# Changing a minibinder against a LOB domain-containing protein

The target is a LOB domain-containing protein from the flowering-plant group Pentapetalae, and the sequence used may be just one domain of it. The binder is an 84-residue minibinder with four helices.

Target sequence: MRTSCNGCRVLRKGCSDDCVIRPCLQWMKSSDAQANATVFLAKFYGRAGLLNLLNAGPDHLRPGIFLLLFCLVF

Starting binder: DEEEEEIIERYARKLLRMFRRMLERNPDILRRFAESEEEYRRLVRKIMRLFEKRARKRLRYLLEEGGEEAIEEFFEFMRSIMLN

The predicted pose of the binder on its target:
Amino acid sequence: MRTSCNGCRVLRKGCSDDCVIRPCLQWMKSSDAQANATVFLAKFYGRAGLLNLLNAGPDHLRPGIFLLLFCLVF
Amino acid sequence: DEEEEEIIERYARKLLRMFRRMLERNPDILRRFAESEEEYRRLVRKIMRLFEKRARKRLRYLLEEGGEEAIEEFFEFMRSIMLN
Repeated sequence: MRTSCNGCRVLRKGCSDDCVIRPCLQWMKSSDAQANATVFLAKFYGRAGLLNLLNAGPDHLRPGIFLLLFCLVF
Repeated sequence: DEEEEEIIERYARKLLRMFRRMLERNPDILRRFAESEEEYRRLVRKIMRLFEKRARKRLRYLLEEGGEEAIEEFFEFMRSIMLN
């Protein structure tokens, strides 16, 4: 069984092969960085809100959507 | 106040350098949105302007709410995210 990505871990959600969060985290090498960024976004958008926004785009665009959401919460 | 603006400018410059470096190390994040090199460069410029505007707004808020100490906490958080 594949381990949960760090984003799903900190959100306490299941992590599947088609996880929308896992690809968003790959540019960050540190597990702490991945977790902190996810918690930061979830704090502002909510867990459901963040997932809905990431689901709005296809998988290859999700890292960019994640980054944009990060900039917008400032 | 000129001292407050100087603090905001100093941290904004640092944040922009880190963000630009992160984008340069990870060009695929934004390149996948573009159909050409020209479109990609325009997108990068737009994202950099957005980041700067939002970062300055956040820094000003933090300075007013918790002074330079709050800014330093925010900066350290951002460094931990962007400097892998």

The site is largely helical and nonpolar. It includes target W27 and M28 in a loop, A33, N36, A37 and F40 on a helix, and a stretch from H60 to the terminal F74.

All structures and changes in binding described here come from computation, not experiment. Each candidate is compared with the parent, the best design up to that point. Changes always refer to binder residues.

## F77Y

Q: How does F77Y, in helix 4, affect the ranking?

A: The candidate ranks far worse and is dropped. Binder F77 rests against target N36, F40 and F70, whereas the tyrosine version has no reliable pose. The added hydroxyl may be hard to accommodate beside those rings.

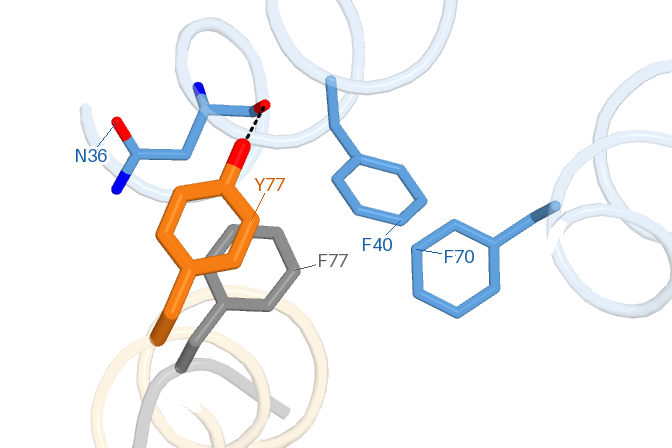
F77Y beside target N36, F40 and F70, with the old side chain gray, the new one orange and target residues blue. In every panel, a dashed line is a polar contact in that particular model; the text follows the consensus of the predictions, so the two can differ.

## R54F

Q: What follows from R54F, in helix 3?

A: It ranks far worse, so the parent stays. Binder R54 lies against target F74 and hydrogen-bonds to the backbone of target L72 and F74. Phenylalanine's side chain cannot make those bonds, which may be why no dependable complex emerges.

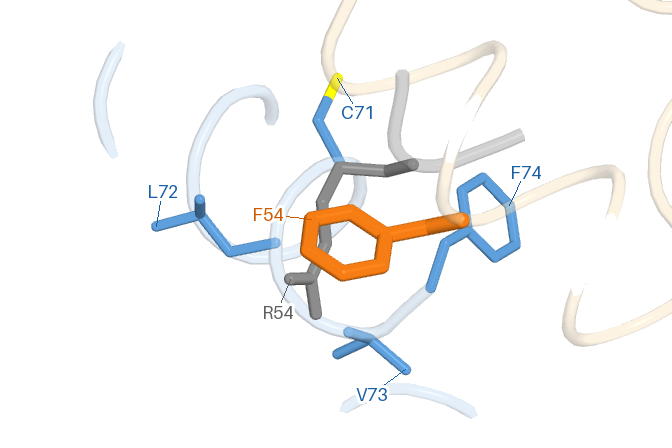
R54F with target C71, L72, V73 and F74.

## N26F/F77Y

Q: How does F77Y fare alongside the loop change N26F?

A: The pair ranks far worse and is discarded. Binder N26 touches target W27 in the parent, but the candidate's placement is too uncertain to interpret. F77Y is already costly alone, so little can be learned about N26F.

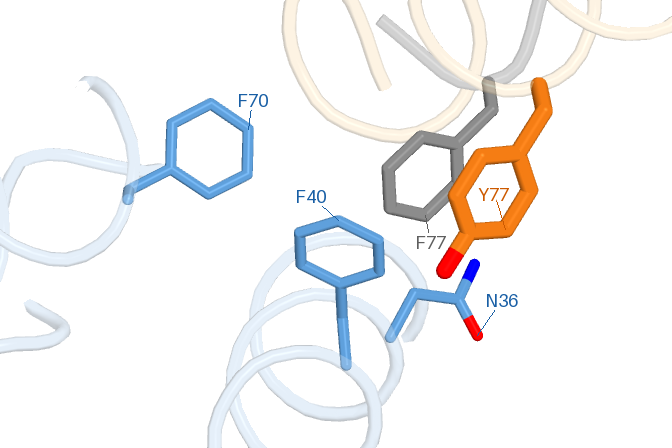
F77Y with target N36, F40 and F70.

## I47F/F77W

Q: Where do I47F and F77W together place the design?

A: It ranks far worse, and neither change is kept. In helix 3, binder I47 only grazes target L68, while F47 reaches both L67 and L68. W77 keeps target F40 and F70 but loses N36, and binder R58 leaves target F74. Larger rings may disturb the fit even as they add contacts.

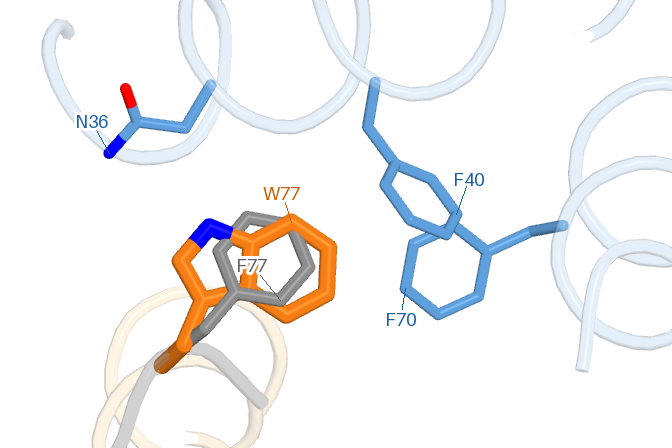
F77W with target N36, F40 and F70.

## K57R

Q: What does K57R, in helix 3, do?

A: It ranks better and becomes the parent. The lysine has no steady contact, but the arginine hydrogen-bonds to the backbone of target F74. Binder L50 also gains target C71, and binder R54 now rests on target L72. Arginine's longer reach and extra donors plausibly suit the oxygens at the target's chain end.

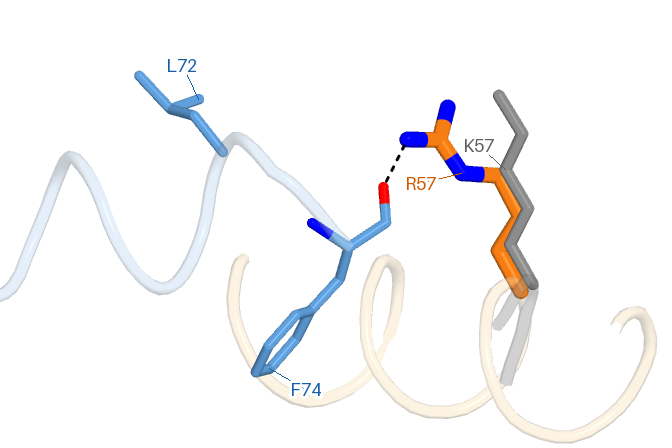
K57R with target L72 and F74.

## I81T

Q: What happens with I81T, in helix 4?

A: The design ranks far worse, leaving the parent in place. Binder I81 fits among target W27, M28, N36, A37 and F70, of which threonine retains only F70. Binder I29 also loses target P63. A smaller, more polar side chain probably underfills this mostly nonpolar space.

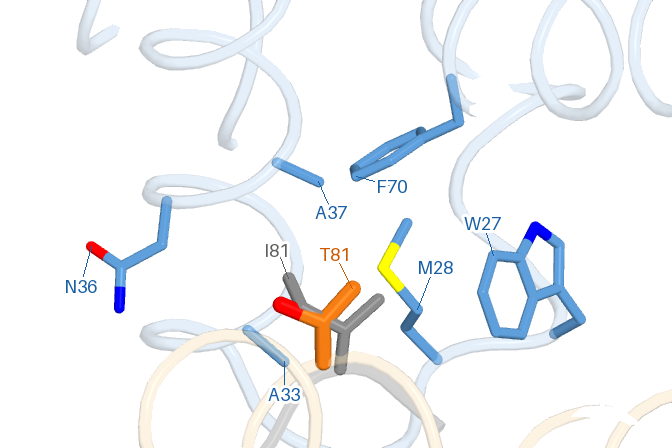
I81T with target W27, M28, A33, N36, A37 and F70.

## L23R/R54L

Q: How does L23R/R54L compare with the parent?

A: It ranks far worse and is set aside. Binder L23, in helix 1, only brushes target L67, while R54 bonds to the target L72 backbone. The candidate has no trustworthy pose. Losing that bond or placing a charge near L67 could each contribute.

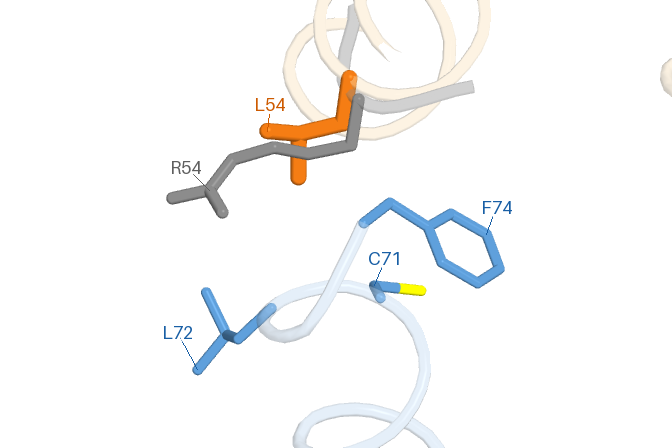
R54L with target C71, L72 and F74, the candidate laid onto the parent's pose.

## F33T/R54V

Q: What is the effect of F33T with R54V?

A: Together they rank far worse, and the parent stands. In helix 2, binder F33 covers target L61 and G64, but threonine reaches only L61. V54 touches target C71 and F74 without arginine's backbone bond. Both shorter side chains give something up, so the cause cannot be assigned to one.

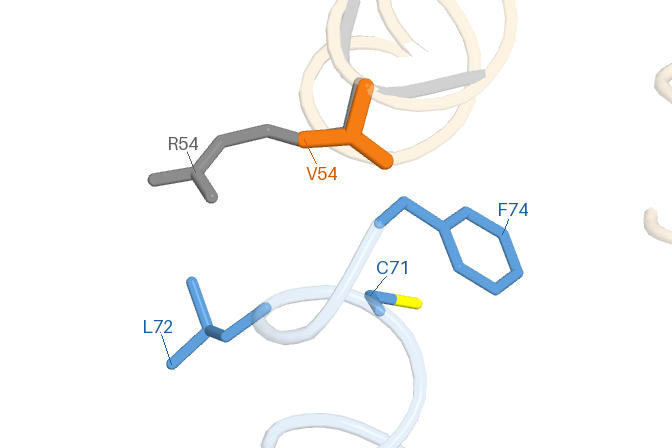
R54V with target C71, L72 and F74.

## R32P/F33M

Q: What comes of R32P/F33M, neighbours in helix 2?

A: This candidate ranks better, and both changes carry forward. Binder P32 still touches target H60, and M33 still covers target L61 and G64. The differences lie nearby: binder I29 gains a backbone-to-backbone hydrogen bond with target G64, L30 meets target L67, and I47 meets target L68, although M22 loses L67. Rigid proline and flexible methionine may together seat the helix more closely.

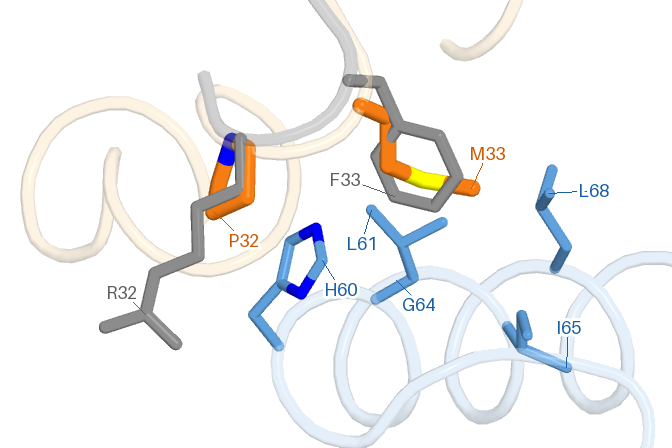
R32P/F33M with target H60, L61, G64, I65 and L68.

## M33T/F77K/M82L

Q: How does the combination M33T/F77K/M82L rank?

A: It ranks far worse and goes no further. Binder T33 loses target G64 and scarcely reaches L61, K77 has no lasting contact, and L82 is peripheral like the methionine before it. Binder I81 also loses target W27 and M28. Polar replacements at two packing positions are a likely cause.

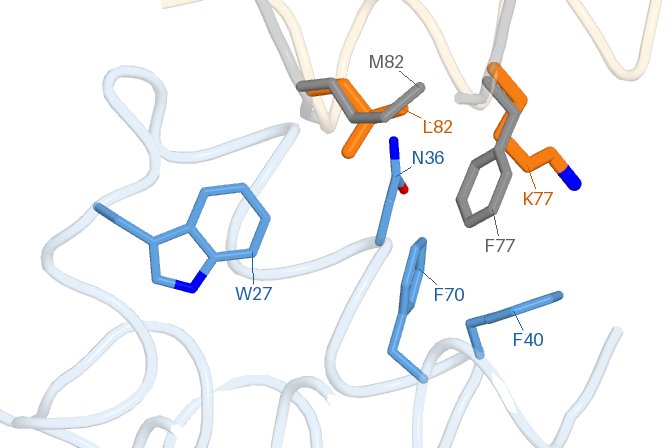
F77K and M82L with target W27, N36, F40 and F70.

## M22I/I81M

Q: What do M22I and I81M do together?

A: The design ranks worse, so the parent is retained. In helix 1, binder I22 keeps methionine's contact with target W27. M81 holds target A37 and F70 but loses W27, M28 and A33. This suggests that isoleucine's branched shape matters at 81, though M22I may share the cost.

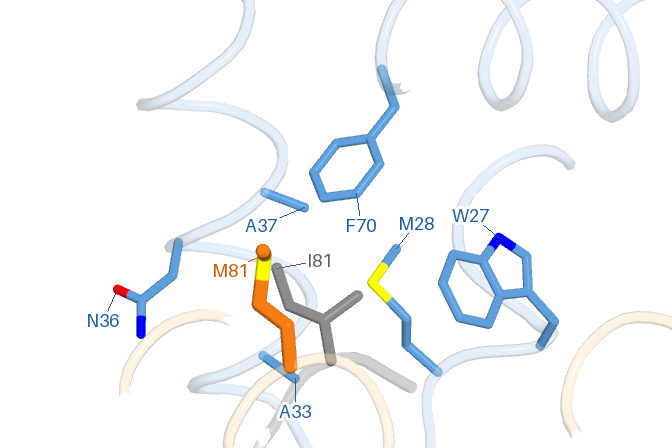
I81M with target W27, M28, A33, N36, A37 and F70.

## E72R/M78N/N84Q

Q: What results from E72R/M78N/N84Q, in helix 4 and the tail?

A: The trio ranks better and forms the new parent. Binder position 72 has no steady contact before or after. N78 only skims target F70 and F74, which M78 packs against, and Q84 stays marginal near target W27 and K29. Binder A55 gains target F74, but the contacts do not clearly explain the improvement.

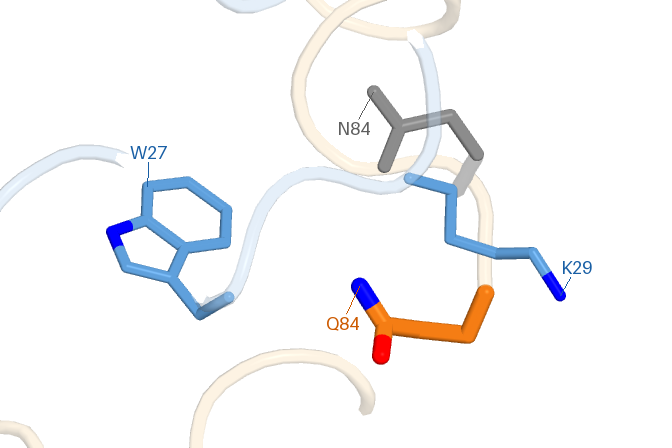
N84Q with target W27 and K29, the old binder laid onto the new pose.

## P32V/F77Y

Q: On this parent, how does P32V/F77Y fare?

A: It ranks far worse and is not adopted. Binder Y77 hydrogen-bonds to the backbone of target N36 but loses F70. V32 has only slight contact with target H60, and the bond between binder I29 and target G64 disappears. The new hydrogen bond apparently cannot offset these losses.

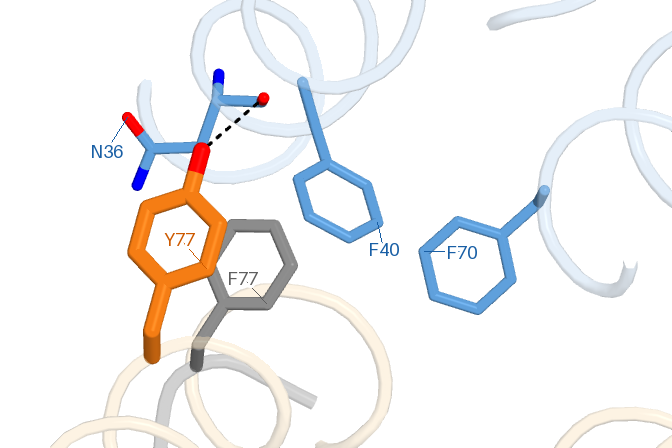
F77Y with target N36, F40 and F70.

## P32R/L50K/N78Q

Q: Where does P32R/L50K/N78Q land?

A: The candidate ranks far worse, and all three changes are dropped. Binder Q78 gains packing against target F40, F70 and F74, but F77 loses F70. In helix 3, K50 gives up leucine's hold on target C71 and L72, probably a poor setting for a charge. R32 only brushes target H60, and binder I29 again loses its G64 bond, hinting that proline supports it.

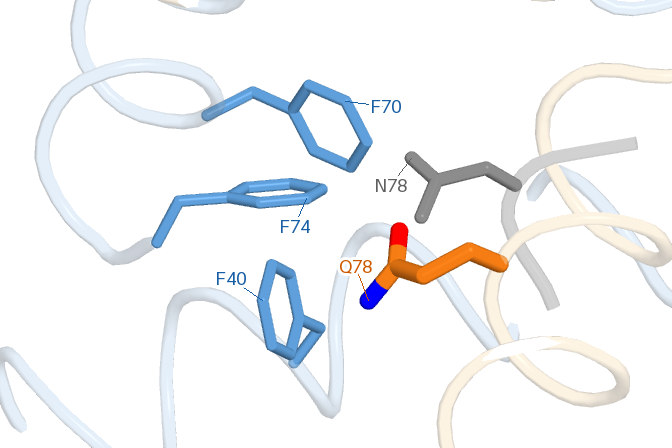
N78Q with target F40, F70 and F74.

## K46A/A55V

Q: What is the outcome of K46A/A55V, both in helix 3?

A: It ranks about the same, and the parent is kept. Binder position 46 stays out of steady contact, and V55 touches target F74 as alanine does. The interface seems to tolerate the extra bulk without profiting from it.

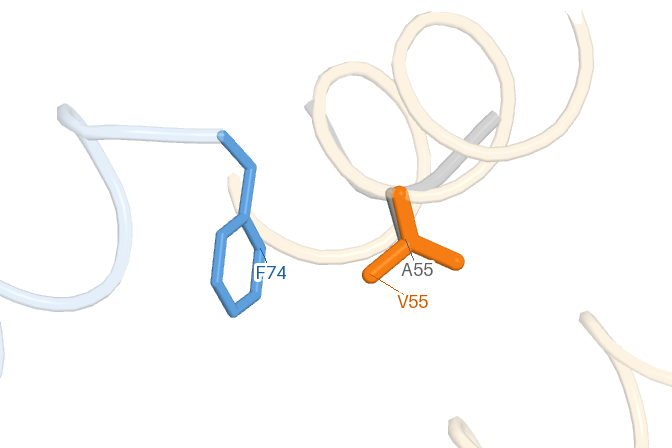
A55V with target F74.

## S80E

Q: How does S80E, in helix 4, compare?

A: It ranks about level with the parent and is not carried forward. Binder S80 grazes target A33, while glutamate also skims S30, D32 and N36, and binder I81 gains A33. Such light contacts at the rim appear to matter little.

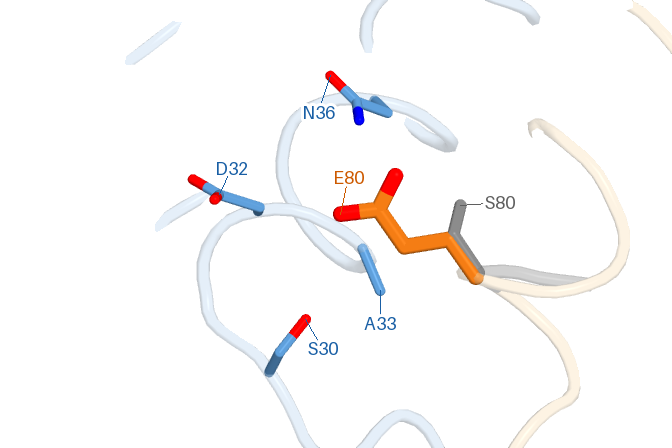
S80E with target S30, D32, A33 and N36.

## F19W/R54M

Q: What does F19W/R54M bring?

A: The pair ranks far worse, so the parent is unchanged. In helix 1, binder W19 keeps target L67 and trades C71 for F70 and F74. M54 preserves arginine's packing on target L72 and F74 but not its backbone bonds. That loss fits the other replacements at 54, although tryptophan may also contribute.

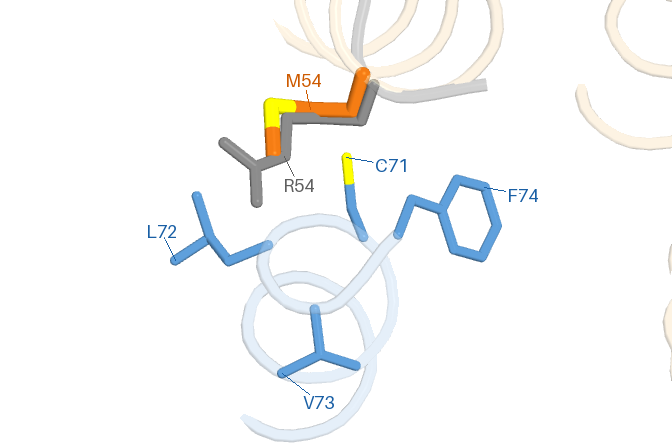
R54M with target C71, L72, V73 and F74.

## The resulting design

The best design overall is the E72R/M78N/N84Q candidate, which also carries K57R and R32P/F33M. It ranks far better than the start, and its interface is predicted with confidence.

Final binder: DEEEEEIIERYARKLLRMFRRMLERNPDILRPMAESEEEYRRLVRKIMRLFEKRARRRLRYLLEEGGEEAIREFFEFNRSIMLQ

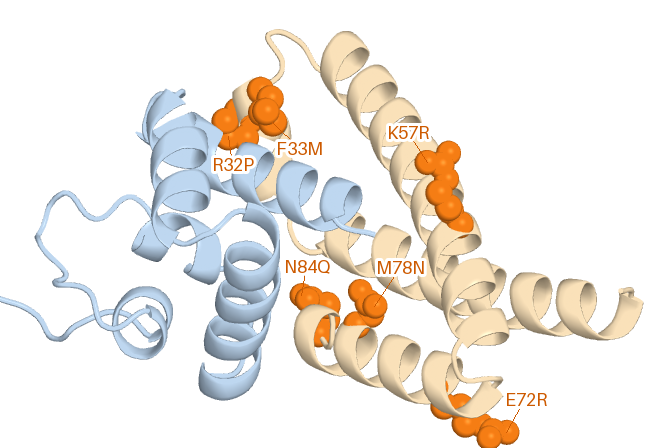
The whole final complex, with the target pale blue, the binder pale orange and side chains that differ from the start as orange spheres.

## What this target wants

The predictions favor closely fitted nonpolar packing, with hydrogen bonds to the target's backbone. In helix 4, they favor phenylalanine at binder 77, against target N36, F40 and F70, and isoleucine at 81, among target W27, M28, A37 and F70.

At the target's chain end, they favor arginine at binder 54, which both packs and bonds to target L72 and F74. Arginine is also preferred to lysine at 57, although its hydrogen bond is not a steady feature of the final model. Binder F19, I47, L50, F51 and F74 supply nonpolar packing along target L67 to F74.

In helix 2, the favored pair is binder P32 and M33, against target H60, L61 and G64. Binder I29 bonds to the G64 backbone and joins M22 in covering target W27 and L67.

The predictions argue most directly against tyrosine at binder 77, phenylalanine at 54 and threonine at 81. Evidence from combined changes also discourages other nonpolar residues at 54, tryptophan or lysine at 77, methionine at 81, threonine at 33, lysine at 50 and removing P32. Positions 46, 55 and 80 appear tolerant of the changes tried.